How does a small protein hold on to a surface where acidic side chains, which favor water, lie beside greasy methionines, which favor burial? That is the problem posed by this site on a YuzB family protein from Aquibacillus.

The target sequence: MGILSKLLGKNGPKKIECCETNLMMFYSDEDLDNFEDFADEHGLEIKEMECLDNCEECPLSPYAVFDKQKIFADSPEEVLTKIKDIITKEQTT

The starting design, a 66-residue minibinder: NPRREYIRRLKRAIRRFLREHYERGVARILRMARRRGLSPSETRAQLIALYRIFSAILRAMLAMVQ

Computed backbone of the complex, before any changes:
């Protein structure tokens, strides 16, 4: 009981933040299912955010924000792989 | 929760619908750029304008799902 609270409660669940417009442009339904399955598996929250029009890098590829890092890749699958690598590094340290 | 699942599916349908039209708009801009010899910066400006229009439409349609 206390061990589980200690492992989970200190910082709350981490979030994968996705821009609504980037989801429209680059993510298939399968990609979204994969993201949702991954988030459920690791106790993460997916948060869909309004994309503001002030991005100078105008998103030219799929991306997400995880652990305050903007993660860009050539595909949503690669974005997810990079998130997995971040989680694995945290567990090994 | 059936209501959350319905909203999730509706949002996906909205994104698919808008993506199709957005992609057609991009193709039109790129054809015009080639035909008229637009510079890279002129082409980028047209693509950004299209992005902003579709982002605004998406926002409005998603707000109606709430």
């Amino acid at each position: 009981m206390g061990i589980l609270s200690k492992l989970l409660g200190k910082n709350g669940p981490k979030k994968i933040e996705c821009c609504e417009t980037n989801l429209m442009m680059f993510y298939s339904d399968e990609d979204l299912d994969n993201f949702e399955d991954f988030a459920d598996e690791h106790g993460l929250e997916i948060k869909e955010m309004e994309c503001l029009d002030n991005c100078e890098e105008c998103p030219l590829s799929p991306y997400a924000v995880f652990d305050k890092q903007k993660i860009f890749a050539d595909s949503p699958e690669e974005v997810l792989t990079k998130i997995k690598d971040i989680i694995t590094k945290e567990q090994t340290t | 929760n059936p209501r959350r699942e319905y909203i999730r599916r509706l949002k996906r349908a909205i994104r698919r619908f808008l993506r199709e039209h957005y992609e057609r708009g991009v193709a039109r801009i790129l054809r015009m750029a080639r035909r008229r010899g637009l510079s890279p910066s002129e082409t980028r400006a047209q693509l950004i304008a299209l992005y902003r229009i579709f982002s605004a439409i998406l926002r409005a349609m998603l707000a109606m799902v709430q």

Every structure and binding outcome here is a computational prediction, and none comes from an assay.

The binder's first helix faces the target's acids with arginines and a lysine, while its second lies against target Glu20, Thr21 and Glu50. Both reach target Met24 and Met25. Each variant makes replacements in the template, the best binder so far.

With lysine in place of Arg8, histidine in place of Tyr22 and glycine in place of Ser41, does the binder become less sticky?

Result: No, it is predicted to be about equally sticky, and the template stays. Lys8 keeps the salt bridge to target Glu36 but loses Asp33, while His22 rests on target Met25 as tyrosine does. Position 41 makes no steady contact. Binder Lys11 also loses its bridge to target Glu48, at no evident cost.

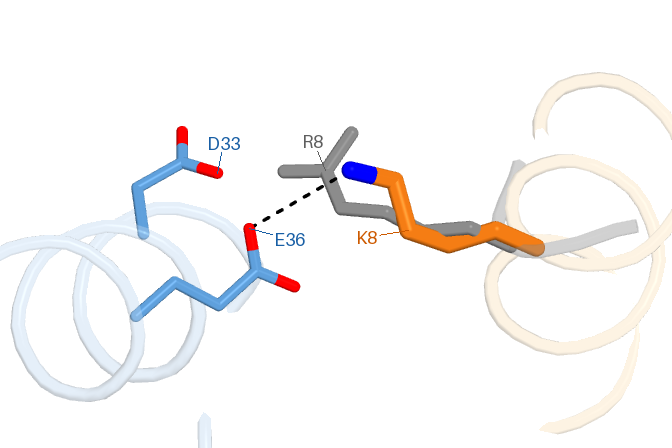
Lysine in place of Arg8 near target Asp33 and Glu36, with the old side chain gray, the new orange and target residues blue. Here and below, any dashes link polar atoms that lie close in one sampled model; the text counts only contacts that most of the models share.

Do aspartate in place of Arg12, phenylalanine in place of Arg15 and methionine in place of Leu62 weaken or strengthen the grip?

Result: They weaken the predicted grip, leaving no reliable bound arrangement. In the template, Arg12 pairs with target Asp33 and Glu36, Arg15 pairs with target Glu48, and Leu62 touches target Glu20. Removing two positive charges and adding an acid plausibly turns attraction into repulsion.

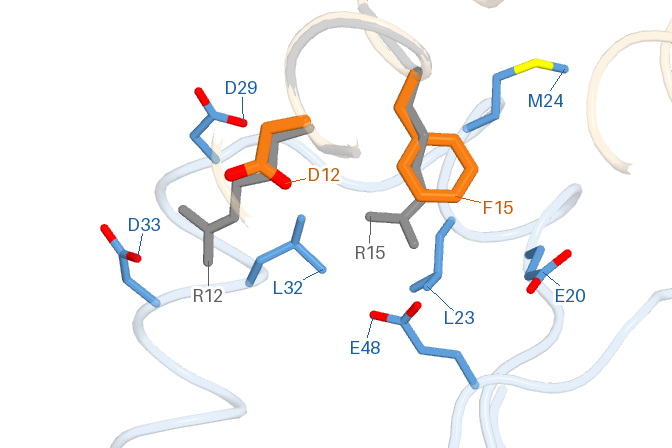
Phenylalanine in place of Arg15 and aspartate in place of Arg12, overlaid on the template's pose near target Leu23, Asp33 and Glu48.

How do tyrosine in place of Arg8, tyrosine in place of Leu18 and alanine in place of Arg19 affect the binder?

Result: The variant probably underperforms the template, and its placement is uncertain. Tyrosine cannot reproduce Arg8's salt bridges, and Leu18 and Arg19 both cover target Met24, so charge pairing and fit may suffer together.

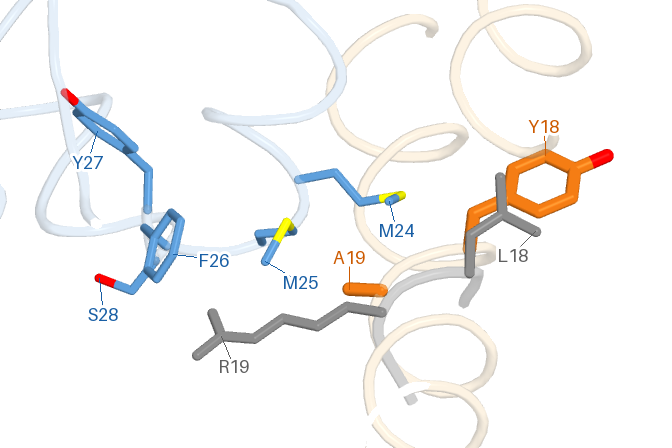
Alanine in place of Arg19 and tyrosine in place of Leu18, near target Met24 through Ser28.

Can a variant with just lysine in place of Arg8 and glycine in place of Ser41 out-bind the template?

Result: No, it roughly ties in the prediction and is not kept. Lys8 again reaches target Glu36 alone, suggesting that its bridge to Asp33 is dispensable. Since the first variant also ties, histidine at binder position 22 seems to matter little.

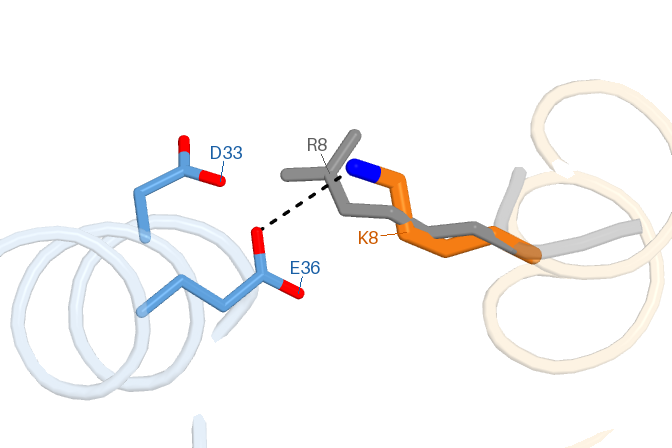
Lysine in place of Arg8, beside target Asp33 and Glu36.

What do valine in place of Arg12 and tryptophan in place of Arg19 do to affinity?

Result: They lower the computed affinity, and no convincing complex emerges. Arg12 lays its hydrocarbon stem on target Leu32 while its tip pairs with acids, and valine could mimic only the stem. Tryptophan may also fit poorly where Arg19 meets target Met24.

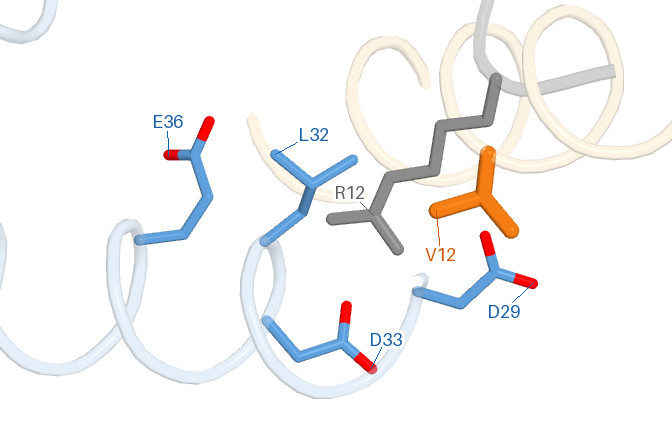
Valine in place of Arg12, near target Leu32, Asp33 and Glu36.

With threonine in place of Phe54 and tyrosine in place of Leu62, does the binder become less sticky?

Result: Yes, it is predicted to be less sticky, with no dependable placement. On the second helix, Phe54 only grazes target Met24, and Leu62 rests against target Glu20. Threonine may unsettle the helix, or tyrosine may crowd the interface.

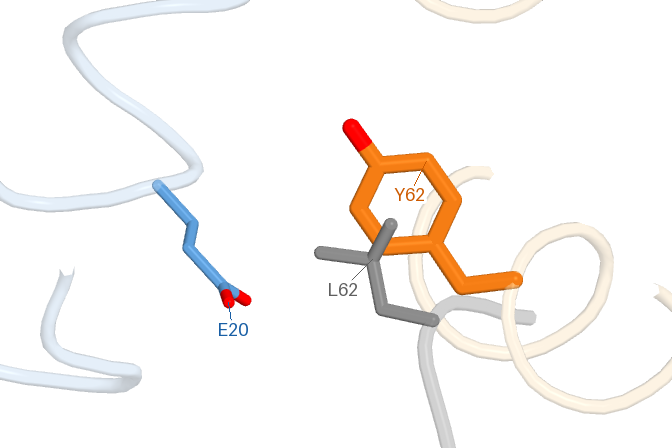
Tyrosine in place of Leu62, beside target Glu20.

Do glutamate in place of Arg44 and alanine in place of Tyr51 weaken or strengthen the grip?

Result: They greatly strengthen the predicted grip, and both enter the template. Glu44 gains a contact with target Leu60, while Ala51 keeps target Met25 but gives up Thr21. Elsewhere, binder Arg19 gains target Phe26, binder Lys11 loses target Glu48, and binder Leu58 leaves target Met24. Removing a bulky ring may let the helices settle better, though neither replacement is tested alone.

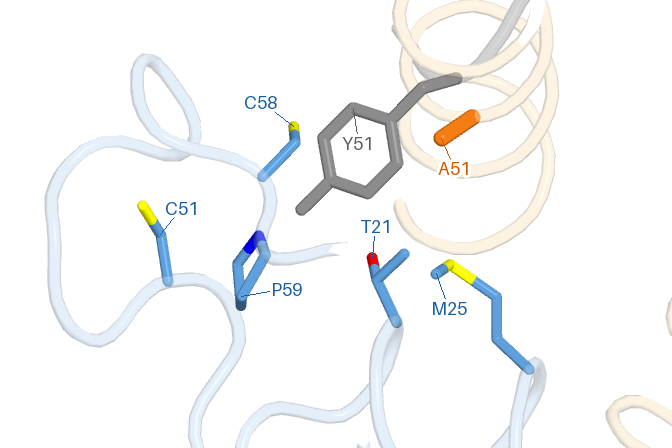
Alanine in place of Tyr51, near target Thr21, Met25, Cys58 and Pro59.

How does a variant with phenylalanine in place of Arg15, tryptophan in place of Arg19 and valine in place of Leu47 compare?

Result: It probably underperforms the template by a wide margin, and cannot be placed reliably. Arg15 bridges target Glu20 and Glu48, and Arg19 hydrogen-bonds to the backbone of target Tyr27. Aromatic rings might suit the nearby methionines, but presumably sacrifice these polar links. Leu47 only brushes target Leu60.

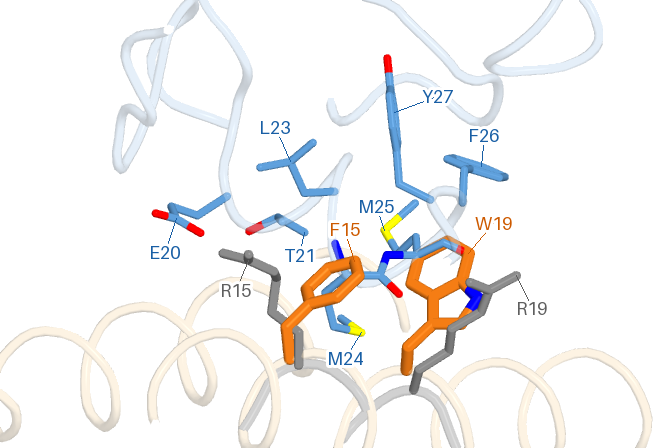
Phenylalanine in place of Arg15 and tryptophan in place of Arg19, overlaid on the template's pose near target Glu20, Met24 and Tyr27.

Can a variant with aspartate in place of Glu5, arginine in place of Leu30 and phenylalanine in place of Ala51 out-bind the template?

Result: No, it is predicted to fall short. Positions 5 and 30 make no steady contact. Phe51 reaches beyond target Met25 to Thr21, Cys58 and Pro59, and binder Lys11 and Leu58 regain their lost partners. Yet binder Arg15 loses target Glu20, and binder Arg19 loses target Phe26. The ring may shift the helices, so more contact need not mean a better fit.

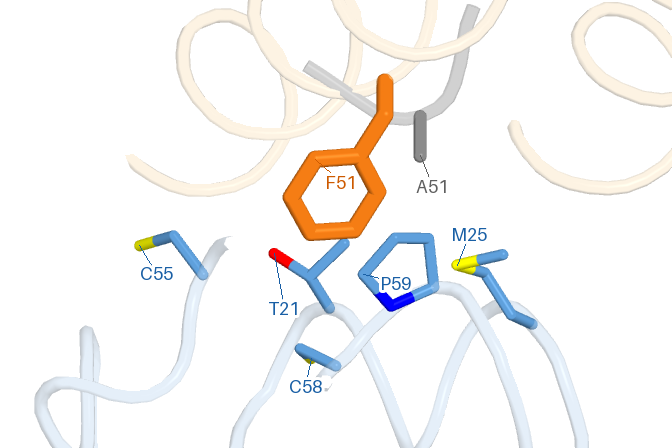
Phenylalanine in place of Ala51, near target Thr21, Met25, Cys58 and Pro59.

What do leucine in place of Arg12, tyrosine in place of Ile48 and lysine in place of Leu62 do to affinity?

Result: They sharply lower the expected affinity, leaving the complex ill defined. Leucine cannot form Arg12's bridges to target Asp33 and Glu36, a likely cost. The other replacements may disturb packing on target Leu60 and Glu20.

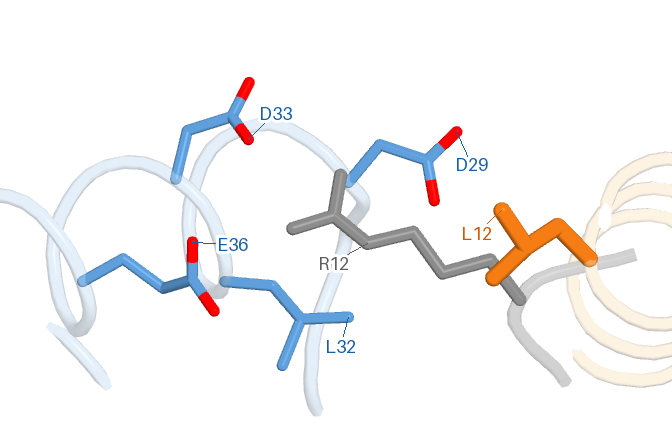
Leucine in place of Arg12, near target Leu32, Asp33 and Glu36.

With histidine in place of Tyr22 and aspartate in place of Ile48, does the binder become less sticky?

Result: Yes, far less sticky in the prediction. His22 still meets target Met25, but Asp48 loses isoleucine's contact with target Leu60. Binder Arg19 leaves target Phe26, while binder Leu58 regains target Met24. Since His22 is tolerated earlier, suspicion falls on aspartate, a short acid facing an acidic protein.

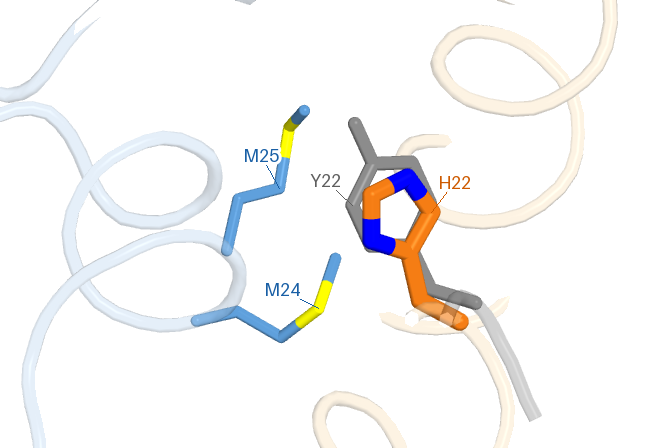
Histidine in place of Tyr22, beside target Met24 and Met25.

Do glutamate in place of Arg36, arginine in place of Ile48 and asparagine in place of Arg59 weaken or strengthen the grip?

Result: They strengthen the modelled grip, and all three join the template. Arg48 preserves the packing on target Leu60 and adds a hydrogen bond to the backbone of target Cys58. Asn59 still touches target Glu50, binder position 36 makes no steady contact, and binder Lys11 regains target Glu48. The backbone bond is an attractive explanation, but its contribution is not isolated.

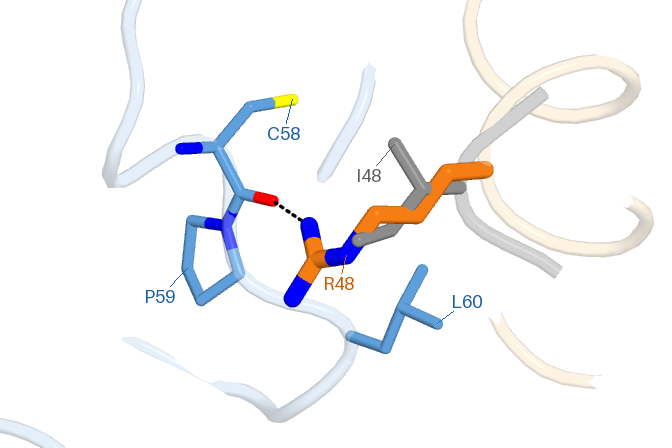
Arginine in place of Ile48, beside target Cys58, Pro59 and Leu60.

How do proline in place of Arg12 and glycine in place of Asn59 affect the binder?

Result: The variant probably falls far below the template, with no trustworthy bound structure. It removes the side chains that bridge target Asp33 and Glu36 and touch target Glu50. Proline and glycine also tend to destabilize helices, so the fold itself may suffer.

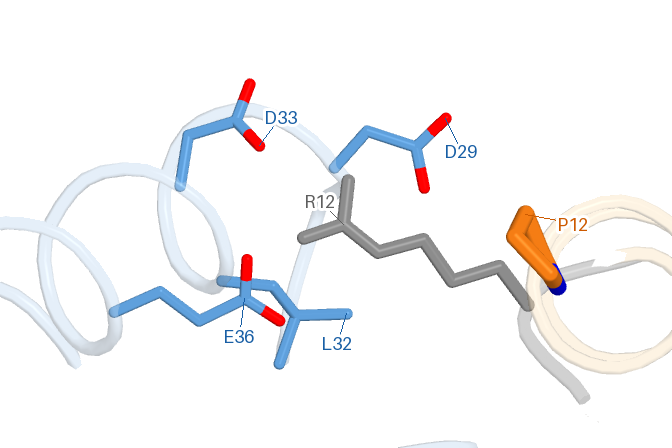
Proline in place of Arg12, overlaid on the template's pose near target Leu32, Asp33 and Glu36.

Can a variant with phenylalanine in place of Arg12 and histidine in place of Arg19 out-bind the template?

Result: No, it is predicted to fall far short, and its position is unresolved. Phenylalanine offers no charge to target Asp33 and Glu36, and histidine may be too short to copy Arg19's bond to the backbone of target Tyr27.

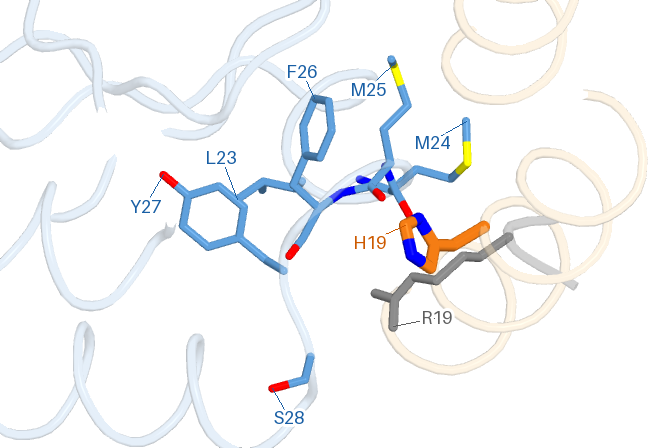
Histidine in place of Arg19, overlaid on the template's pose near target Met24, Phe26 and Tyr27.

What do arginine in place of Leu30 and lysine in place of Leu62 do to affinity?

Result: They lower the predicted affinity. Lys62 keeps leucine's contact with target Glu20 and adds a salt bridge, but binder Arg15 loses its own bridge to that acid, so the two may compete. Arg30 makes no steady contact, though an effect on the fold cannot be excluded.

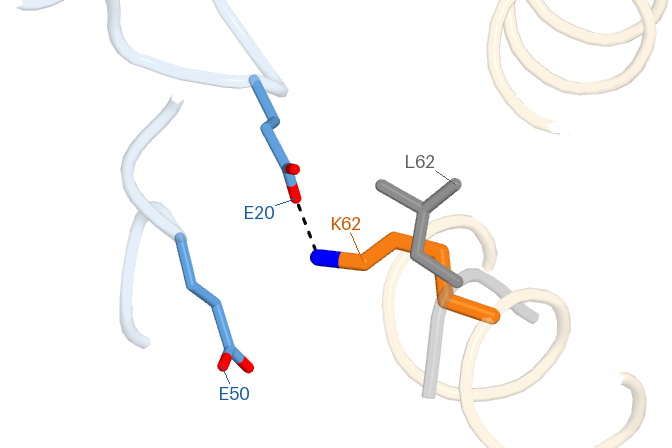
Lysine in place of Leu62, near target Glu20 and Glu50.

With leucine in place of Lys11, lysine in place of Arg52 and methionine in place of Leu62, does the binder become less sticky?

Result: Yes, it is computed to be much less sticky. In this template Lys11 bridges target Glu20 and Glu48, whereas Leu11 finds no steady partner. That seems the likeliest cause, since Met62 still lies against target Glu20 and Lys52 merely skims target Glu56.

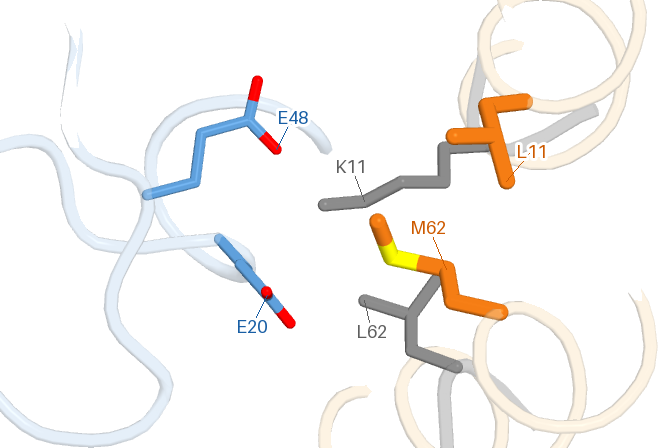
Leucine in place of Lys11 and methionine in place of Leu62, near target Glu20 and Glu48.

Do serine in place of Arg48 and arginine in place of Asn59 weaken or strengthen the grip?

Result: They greatly weaken the predicted grip. Ser48 reaches neither Cys58 nor Leu60 of the target. Binder Lys11 and Arg15 lose target Glu20, and binder Ala51 loses target Met25. Arg59 gains a salt bridge to target Glu50, apparently too little to compensate.

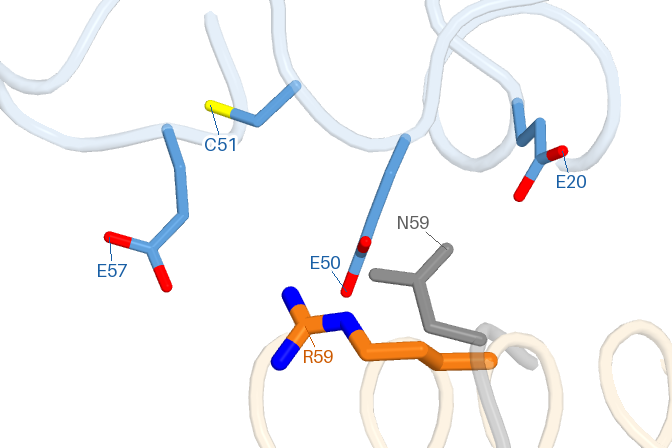
Arginine in place of Asn59, near target Glu20, Glu50 and Glu57.

How does a variant with glutamate in place of Arg12 and tyrosine in place of Arg15 compare?

Result: It probably underperforms the template severely, and no clear binding arrangement appears. Glu12 would bring a negative charge to target Asp33 and Glu36, while Tyr15 cannot supply arginine's salt bridges to target Glu20 and Glu48. Both acidic patches presumably suffer.

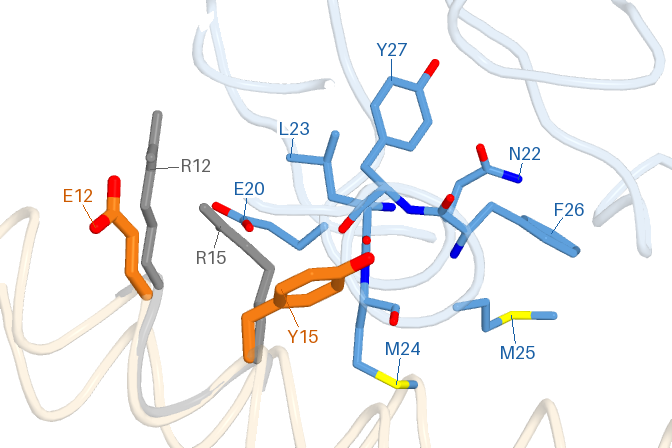
Tyrosine in place of Arg15 and glutamate in place of Arg12, overlaid on the template's pose with target Glu20, Leu23 and Met24.

Can a variant with leucine in place of Arg12, alanine in place of Leu18 and leucine in place of Asn59 out-bind the template?

Result: No, its predicted binding falls far short, without a credible placement. Arg12's charge is gone again, alanine offers less cover to target Met24, and Leu59 would set a greasy group against target Glu50. Any of these could contribute.

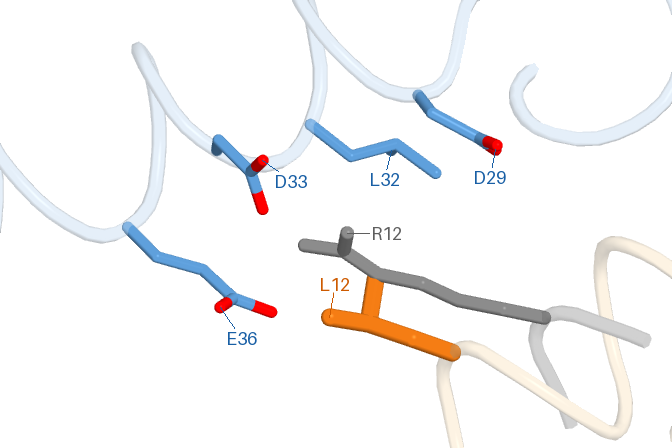
Leucine in place of Arg12, near target Asp29, Leu32, Asp33 and Glu36.

The best design overall carries glutamate in place of both Arg36 and Arg44, arginine in place of Ile48, alanine in place of Tyr51 and asparagine in place of Arg59. It is predicted to bind far better than the start, with moderate confidence in the interface.

Its sequence: NPRREYIRRLKRAIRRFLREHYERGVARILRMARREGLSPSETEAQLRALARIFSAILNAMLAMVQ

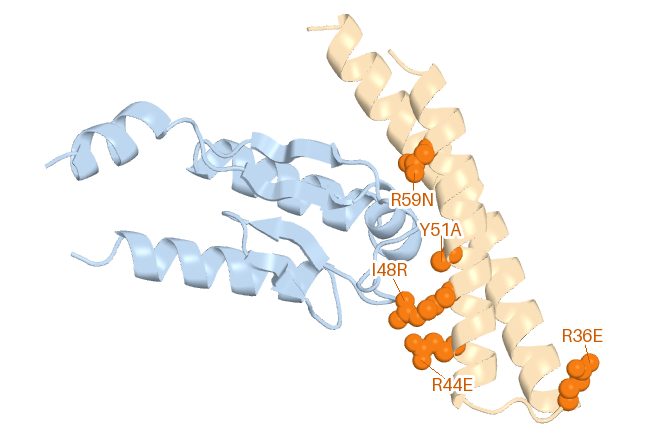
The final complex, with the target pale blue, the binder pale orange and side chains that differ from the start as orange spheres.

What, then, does this target want? The predictions favor a positively charged first helix: binder Arg8 and Arg12 for target Asp33 and Glu36, binder Lys11 and Arg15 for target Glu20 and Glu48, and binder Arg16 for target Asp29. Lysine also serves at position 8. Arginine seems especially apt at 12, 15 and 19, where it can cover greasy surface while its tip finds an acid or the backbone.

Around target Met24 and Met25, the predictions favor binder Leu18, Tyr22 and Leu58, with a small residue at 51. The second helix also offers Arg48 to target Cys58 and Leu60, Ser55 to target Thr21, and Leu62 to target Glu20.

They disfavor removing positive charge at binder positions 11, 12, 15 or 19, putting short polar residues at 48, and adding a salt bridge at the expense of existing ones. Because every variant combines replacements, these preferences remain inferences.